Client: How does a binder grip a site where small, nonpolar alanines lie among exposed backbone groups and long, positively charged side chains? It has to cover the greasy surface without leaving polar groups stranded. My target is peptidyl-tRNA hydrolase from Aeropyrum pernix.

Target sequence: MTGEGYKQAIVVRRDLGMGRGKAAAQAAHASCEAVFLILESGRPEWRRWLEMWRLQGQAKVVLRVESLAELQEVYSKAVEEGLPASFVRDAGKTQLEPGTPTAAAVGPAPSRLVDRITGGLKLF

Starting minibinder: QERIMTFDEGMKAFMKFLSKYGNFNLDDPADQDRAEEIAMNYDDDDDDDDDDQDKIFYGFVYFFDFIILKRYLQ

Predicted complex (target, then binder):
Amino acid sequence: MTGEGYKQAIVVRRDLGMGRGKAAAQAAHASCEAVFLILESGRPEWRRWLEMWRLQGQAKVVLRVESLAELQEVYSKAVEEGLPASFVRDAGKTQLEPGTPTAAAVGPAPSRLVDRITGGLKLF
Amino acid sequence: QERIMTFDEGMKAFMKFLSKYGNFNLDDPADQDRAEEIAMNYDDDDDDDDDDQDKIFYGFVYFFDFIILKRYLQ
Repeated sequence: MTGEGYKQAIVVRRDLGMGRGKAAAQAAHASCEAVFLILESGRPEWRRWLEMWRLQGQAKVVLRVESLAELQEVYSKAVEEGLPASFVRDAGKTQLEPGTPTAAAVGPAPSRLVDRITGGLKLF
Repeated sequence: QERIMTFDEGMKAFMKFLSKYGNFNLDDPADQDRAEEIAMNYDDDDDDDDDDQDKIFYGFVYFFDFIILKRYLQ
């Protein structure tokens, strides 16, 4: 119904010490990769979620974790729950070694489903 | 308790941030490139509370989202 909210949660590794500009770039890469996954998937439910999210203003929340293991756990849980999800690595755009995992996205999806994955994480 | 931002709020915050560096037309590819370099090299101060840092950060996220999407559609 029209009352259901949709959001995308983006999770960034704070332990890597990226400056805010570079962290935002990694978050955006994760965000876009999840959208591209939906567009390429052929899954009608995921496409409907993407459409609703776009109509509602593309709400994003950016959250943090403090390790690679925590980032992997977020991603793995999202996949297990059947949500669109992405996991991205730095391509050499930061001061990190190329290929370093930096961020993951969950959704866009109904907020209640995204919250089951990321609801305990702190804001970046 | 989560801060949630929308595209319109994010882009508004980004354009306010950019205004400190001059005038920008983000329909112009040269201005897009200038804006990207400024945002990518921004190194915030942990003690800087003069501006709304959360809104600026989300502004960067939405701006980079915009840039990535444009490159995808080329």

Consultant: The structures and binding outcomes here are all predictions, with no measured affinities behind them. In the starting model, the binder's third helix lies across the target helix bearing Ala24 and Ala28. Its N-terminal stretch hydrogen-bonds to the backbone of target Gly57 and Lys60, and an acidic loop meets target Arg20. Each trial is compared with the parent sequence, meaning the best design so far.

Client: Trial 1 is p.Glu2Ile + p.Asp44Glu + p.Gln53Asp + p.Tyr58Phe. What do the old residues do?

Consultant: Binder Glu2 forms a salt bridge with target Lys7, Asp44 and Gln53 engage target Arg20, and Tyr58 hydrogen-bonds to the backbone of target Val62. The variant is a poorer predicted binder and is dropped. Asp53 pairs with target Arg20 as Glu44 lets go, but Ile2 cannot form a salt bridge, and Phe58 lacks the bonding hydroxyl. Either of those losses may matter, though neither is isolated.

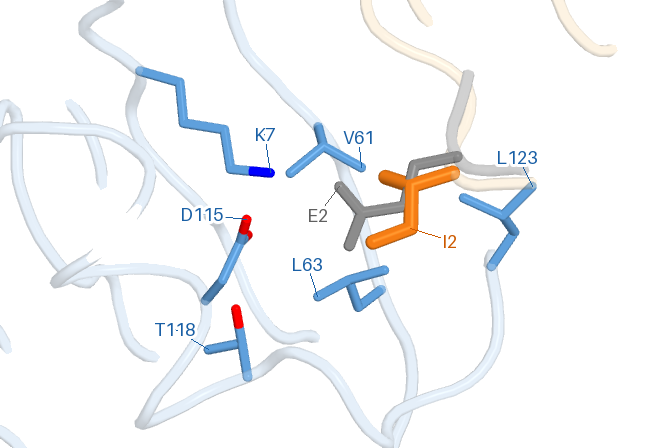
The p.Glu2Ile change near target Lys7, Val61 and Leu123, with the old side chain gray, the new one orange and target residues blue. Only one of the repeated predictions is pictured each time, with dashes for its possible hydrogen bonds; only those that persist from model to model count as bonds in the text.

Client: What about trial 2, p.Arg3Leu?

Consultant: Binder Arg3, in the N-terminal loop, only grazes target Lys60, Val61 and Leu123. The result is a comparable predicted binder, so the parent sequence stays. Leucine makes the same glancing contacts, suggesting that the charge contributes little.

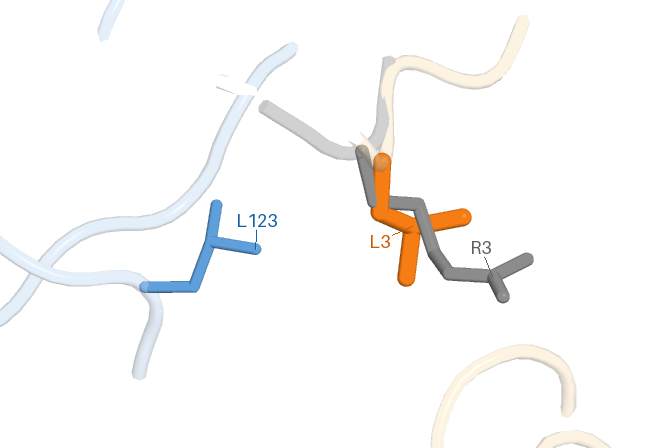
The p.Arg3Leu change beside target Leu123.

Client: And trial 3, p.Asp8Ala?

Consultant: Asp8, in the binder's first helix, has no lasting contact with the target. Predicted binding is essentially unchanged, and the change is not kept. Alanine makes no steady contact either, which probably explains this. A salt bridge appears between binder Asp54 and target Arg20, without evident benefit.

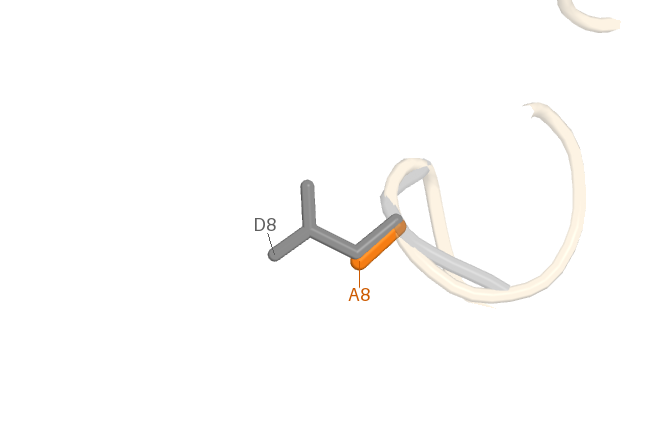
The p.Asp8Ala change, with no target residue close enough to draw.

Client: Trial 4 is p.Phe57Trp + p.Tyr72Met. Where do those sit?

Consultant: Both are on the binder's third helix. Phe57 nestles among target Arg20, Ala23, Ala24, Val62 and Phe124, while Tyr72 rests against target Phe36. This pair gives a far poorer predicted binder and is discarded. Both replacements keep those neighbours, and Trp57 adds a hydrogen bond to the target's Arg20 backbone. However, binder Tyr58, Phe60 and Ile68 lose touch with target Val61, Gly21 and Ala28, respectively. The larger ring may disturb how the helix sits, although Met72 could share the blame.

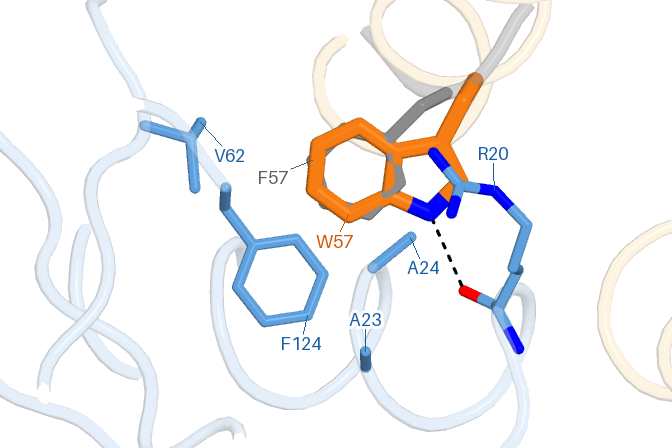
The p.Phe57Trp change among target Arg20, Ala23, Ala24, Val62 and Phe124.

Client: How does trial 5 fare, with p.Met5Ile + p.Ala39Met + p.Gln53Asp + p.Val61Ile?

Consultant: Binder Met5 bonds backbone to backbone with target Lys60, Ala39 skims target Gly21, and Gln53 hydrogen-bonds to target Arg20. Binder Val61 lies against target Ala24, Ala27 and Lys60. The combination is a poorer predicted binder, so the parent sequence stands. Ile5 and Met39 keep the old contacts, Asp53 disengages, and Ile61 also reaches target Ala28. Binder Tyr62 loses its bond to the target's Lys60 backbone. Crowding by isoleucine is one possible cause among several.

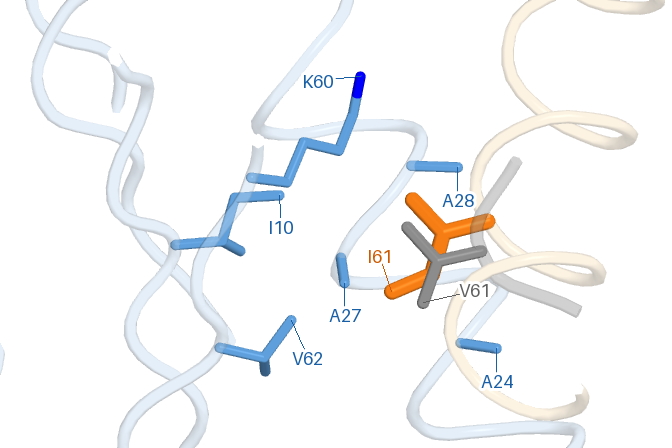
The binder's p.Val61Ile change facing target Ala24, Ala27, Ala28 and Lys60.

Client: Trial 6 brings p.Asp65Ser + p.Tyr72Lys. What happens?

Consultant: Asp65, on the binder's third helix, touches target Cys32 and forms a salt bridge with target Lys60. Tyr72 leans on target Phe36. This is a better predicted binder, and it becomes the parent sequence. Lys72 still meets target Phe36, while Ser65 only brushes target Ala28, Ser31, Cys32 and Lys60. Perhaps stripping water from the aspartate costs more than its salt bridge repays, but neither change can be credited alone.

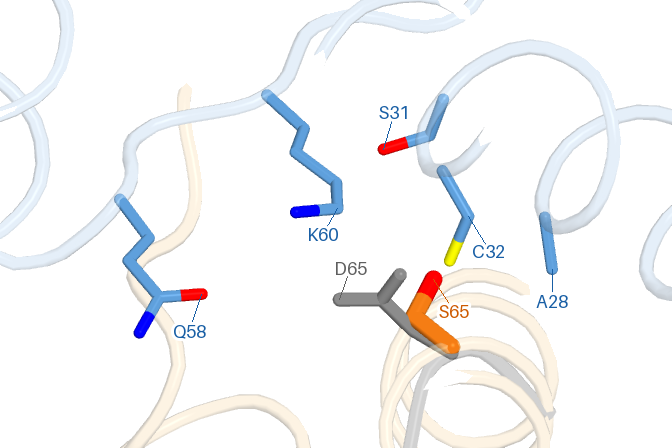
The p.Asp65Ser change near target Ala28, Ser31, Cys32 and Lys60.

Client: What of trial 7, p.Arg3Leu + p.Tyr42Phe?

Consultant: Both binder loop residues make only light contact, Arg3 around target Leu123 and Tyr42 at target Arg20 and Gly21. The variant is neither a better nor a poorer predicted binder, and is not retained. Leu3 settles against target Leu123, and Phe42 bonds backbone to backbone with target Gly21. Losses elsewhere, including binder Ile68 against target Phe36, may offset these gains.

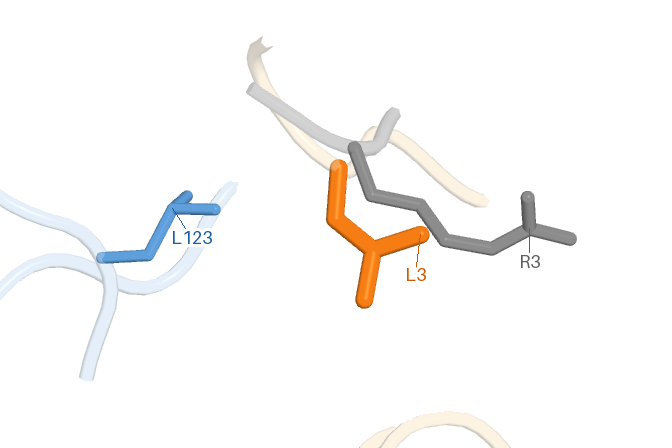
The p.Arg3Leu change next to target Leu123.

Client: Trial 8 is p.Ala39Ser by itself. How does it do?

Consultant: Ala39, in the binder's second helix, scarcely reaches target Gly21. Serine makes a poorer predicted binder, so alanine stays. The new side chain is just as marginal. Elsewhere, binder Val61 loses contact with target Lys60 while other contacts form, and these shifts do not clearly explain the result.

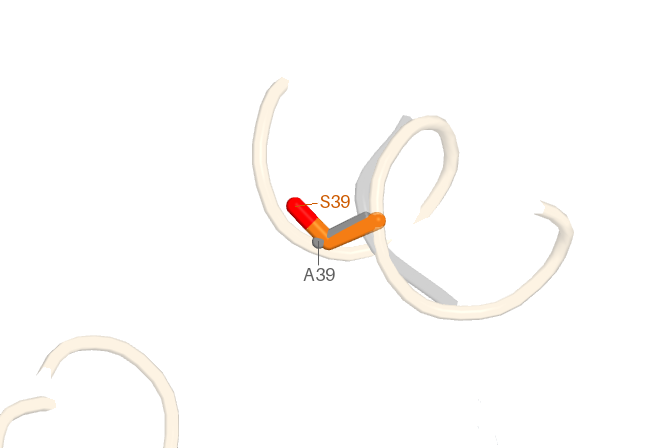
The p.Ala39Ser change, with no target residue within drawing range.

Client: And trial 9, p.Glu37Lys + p.Asp44Gly + p.Phe60Ile + p.Tyr62Phe?

Consultant: Binder Glu37 has no steady target partner, and Asp44 forms a salt bridge with target Arg20. On the binder's third helix, Phe60 covers target Gly21 and Ala24, while Tyr62 hydrogen-bonds to the backbone of target Gln58 and Lys60. Together the changes yield a better predicted binder, and all carry forward. Lys37 remains unengaged, Gly44 hardly meets target Arg20, and Ile60 retains target Ala24. Phe62 rests on target Lys60 without the hydrogen bonds. Binder Tyr42 gains a backbone bond to target Gly21, so a more flexible loop or a smaller side chain at binder position 60 may improve the fit.

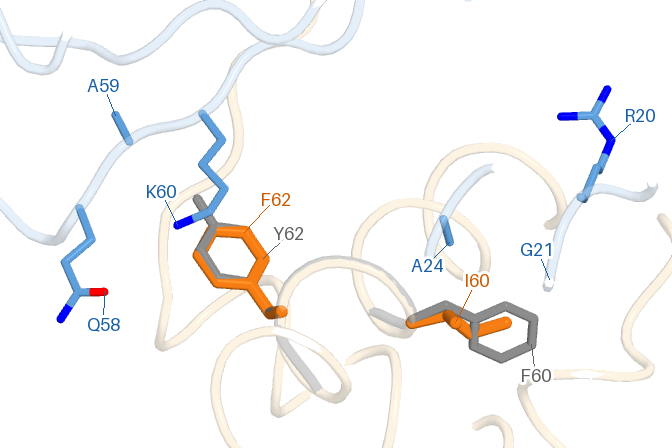
The p.Tyr62Phe and p.Phe60Ile changes with target Gly21, Ala24, Gln58 and Lys60.

Client: Trial 10 combines p.Gln1Trp + p.Phe57Ile + p.Ile60Tyr + p.Phe64Met. What follows?

Consultant: Binder Gln1 has no lasting contact. Phe57 occupies its hollow beside target Ala23, Ala24 and Val62, Ile60 touches target Ala24, and Phe64 covers target Ala24 and Ala25. A far poorer predicted binder results, and the parent sequence is kept. Trp1 reaches target Leu123 and Tyr60 bonds to the target's Gly21 backbone, but Ile57 retains only target Arg20 and Phe124, and Met64 merely skims the surface. Losing aromatic cover over the alanines is a plausible cause.

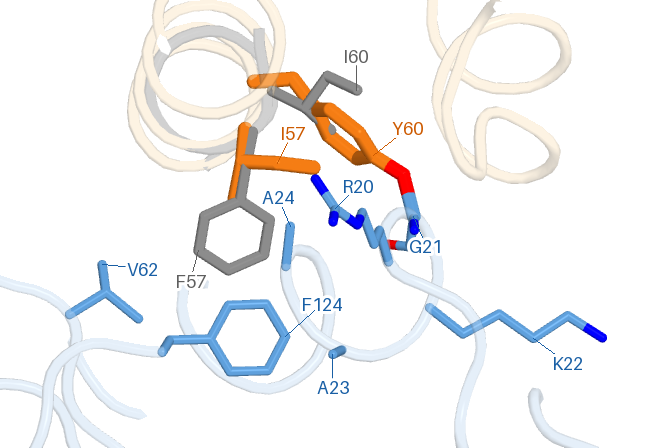
The p.Phe57Ile and p.Ile60Tyr changes among target Arg20, Gly21, Ala24, Val62 and Phe124.

Client: What does p.Asp52Glu do in trial 11?

Consultant: Asp52, on the binder's third helix, makes no steady target contact. The variant is a similar predicted binder and is set aside. Glutamate keeps the charge and also finds no partner, so the target probably senses little difference.

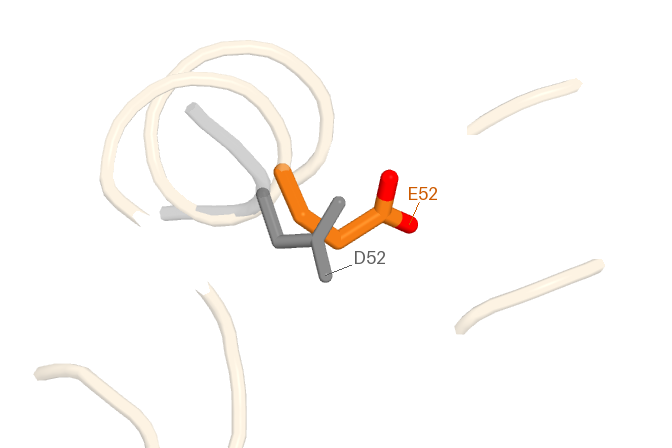
The p.Asp52Glu change, with no target residue near enough to show.

Client: And p.Phe7Leu in trial 12?

Consultant: Phe7, in the binder's first helix, bonds through its backbone to target Gly57 and lies against target Gln58. Predicted binding holds level, and phenylalanine stays. Leucine preserves both interactions, suggesting that the ring is dispensable here.

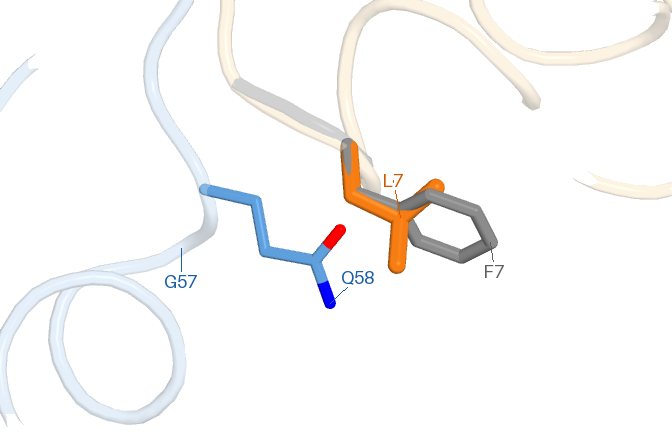
The p.Phe7Leu change beside target Gly57 and Gln58.

Client: Trial 13 applies p.Ala39Ser to the current parent sequence. How does it compare?

Consultant: Binder Ala39 still only grazes target Gly21. This time the variant is a slightly better predicted binder, and serine is carried forward. Its own contact stays faint, while binder Ile4 gains contact with target Lys7. That does not explain the reversal from trial 8; the effect may depend on the surrounding sequence.

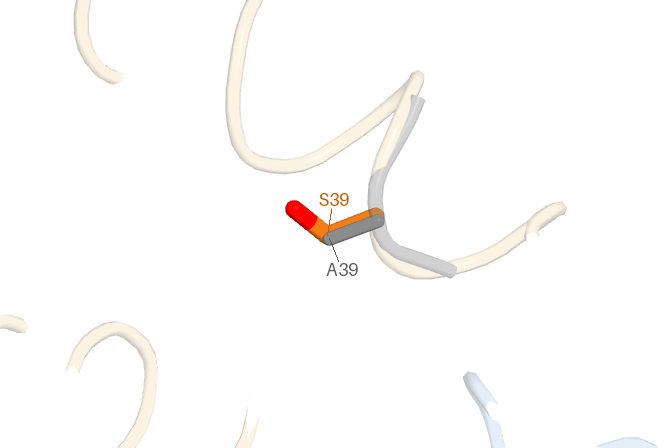
The p.Ala39Ser change, with no target residue close enough to appear.

Client: What about trial 14, p.Arg3Leu + p.Asp48Met?

Consultant: Binder Arg3 now rests against target Leu123, while Asp48, in the acidic loop, has no stable partner on the target. The pair gives a comparable predicted binder and is not adopted. Leu3 keeps the contact and Met48 makes no lasting one, which likely accounts for the tie.

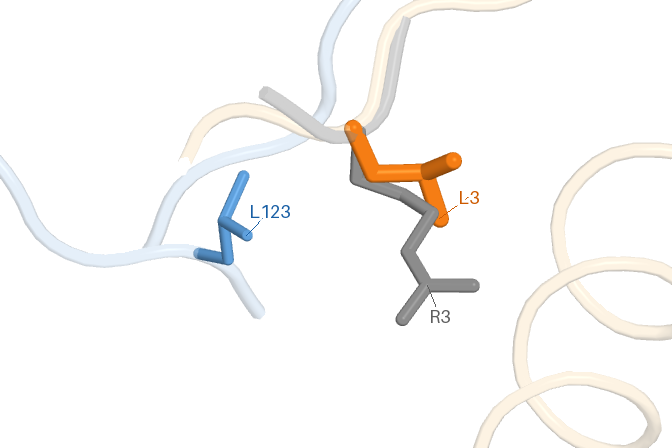
The p.Arg3Leu change alongside target Leu123.

Client: Which design is best overall?

Consultant: The one from trial 13, carrying p.Glu37Lys + p.Ala39Ser + p.Asp44Gly + p.Phe60Ile + p.Tyr62Phe + p.Asp65Ser + p.Tyr72Lys. It is a far better predicted binder than the starting design, with a confidently modelled interface.

Final sequence: QERIMTFDEGMKAFMKFLSKYGNFNLDDPADQDRAEKISMNYDGDDDDDDDDQDKIFYGIVFFFSFIILKRKLQ

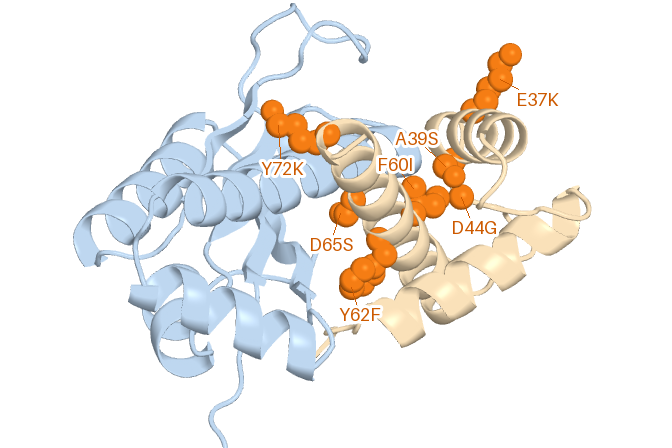
The whole final complex, with the target pale blue, the binder pale orange and side chains that differ from the start as orange spheres.

Client: So what does this target want from a binder?

Consultant: The predictions favor a nonpolar helix face fitted to the target's alanines. On the binder, that means phenylalanine at 57 and 64, with aliphatic Ile60, Val61 and Ile68. Binder Tyr58 offers its hydroxyl to the target's Val62 backbone, Phe62 lies along target Lys60, and a small, neutral serine suits position 65. Binder Leu69 and Lys72 cover target Phe36.

Around that core, the favored design bonds through the backbones of binder residues 5, 7 and 42 to target Lys60, Gly57 and Gly21, while binder Asp43 and Asp54 engage target Arg20. Binder positions 3, 7, 8, 48 and 52 tolerate the replacements tried.

The predictions disfavor variants that resize binder Phe57, replace Phe64, enlarge Val61 or remove the Tyr58 hydroxyl, though each warning comes from combined changes. They also give no reason to preserve every salt bridge, since fit over the nonpolar patch appears to matter more.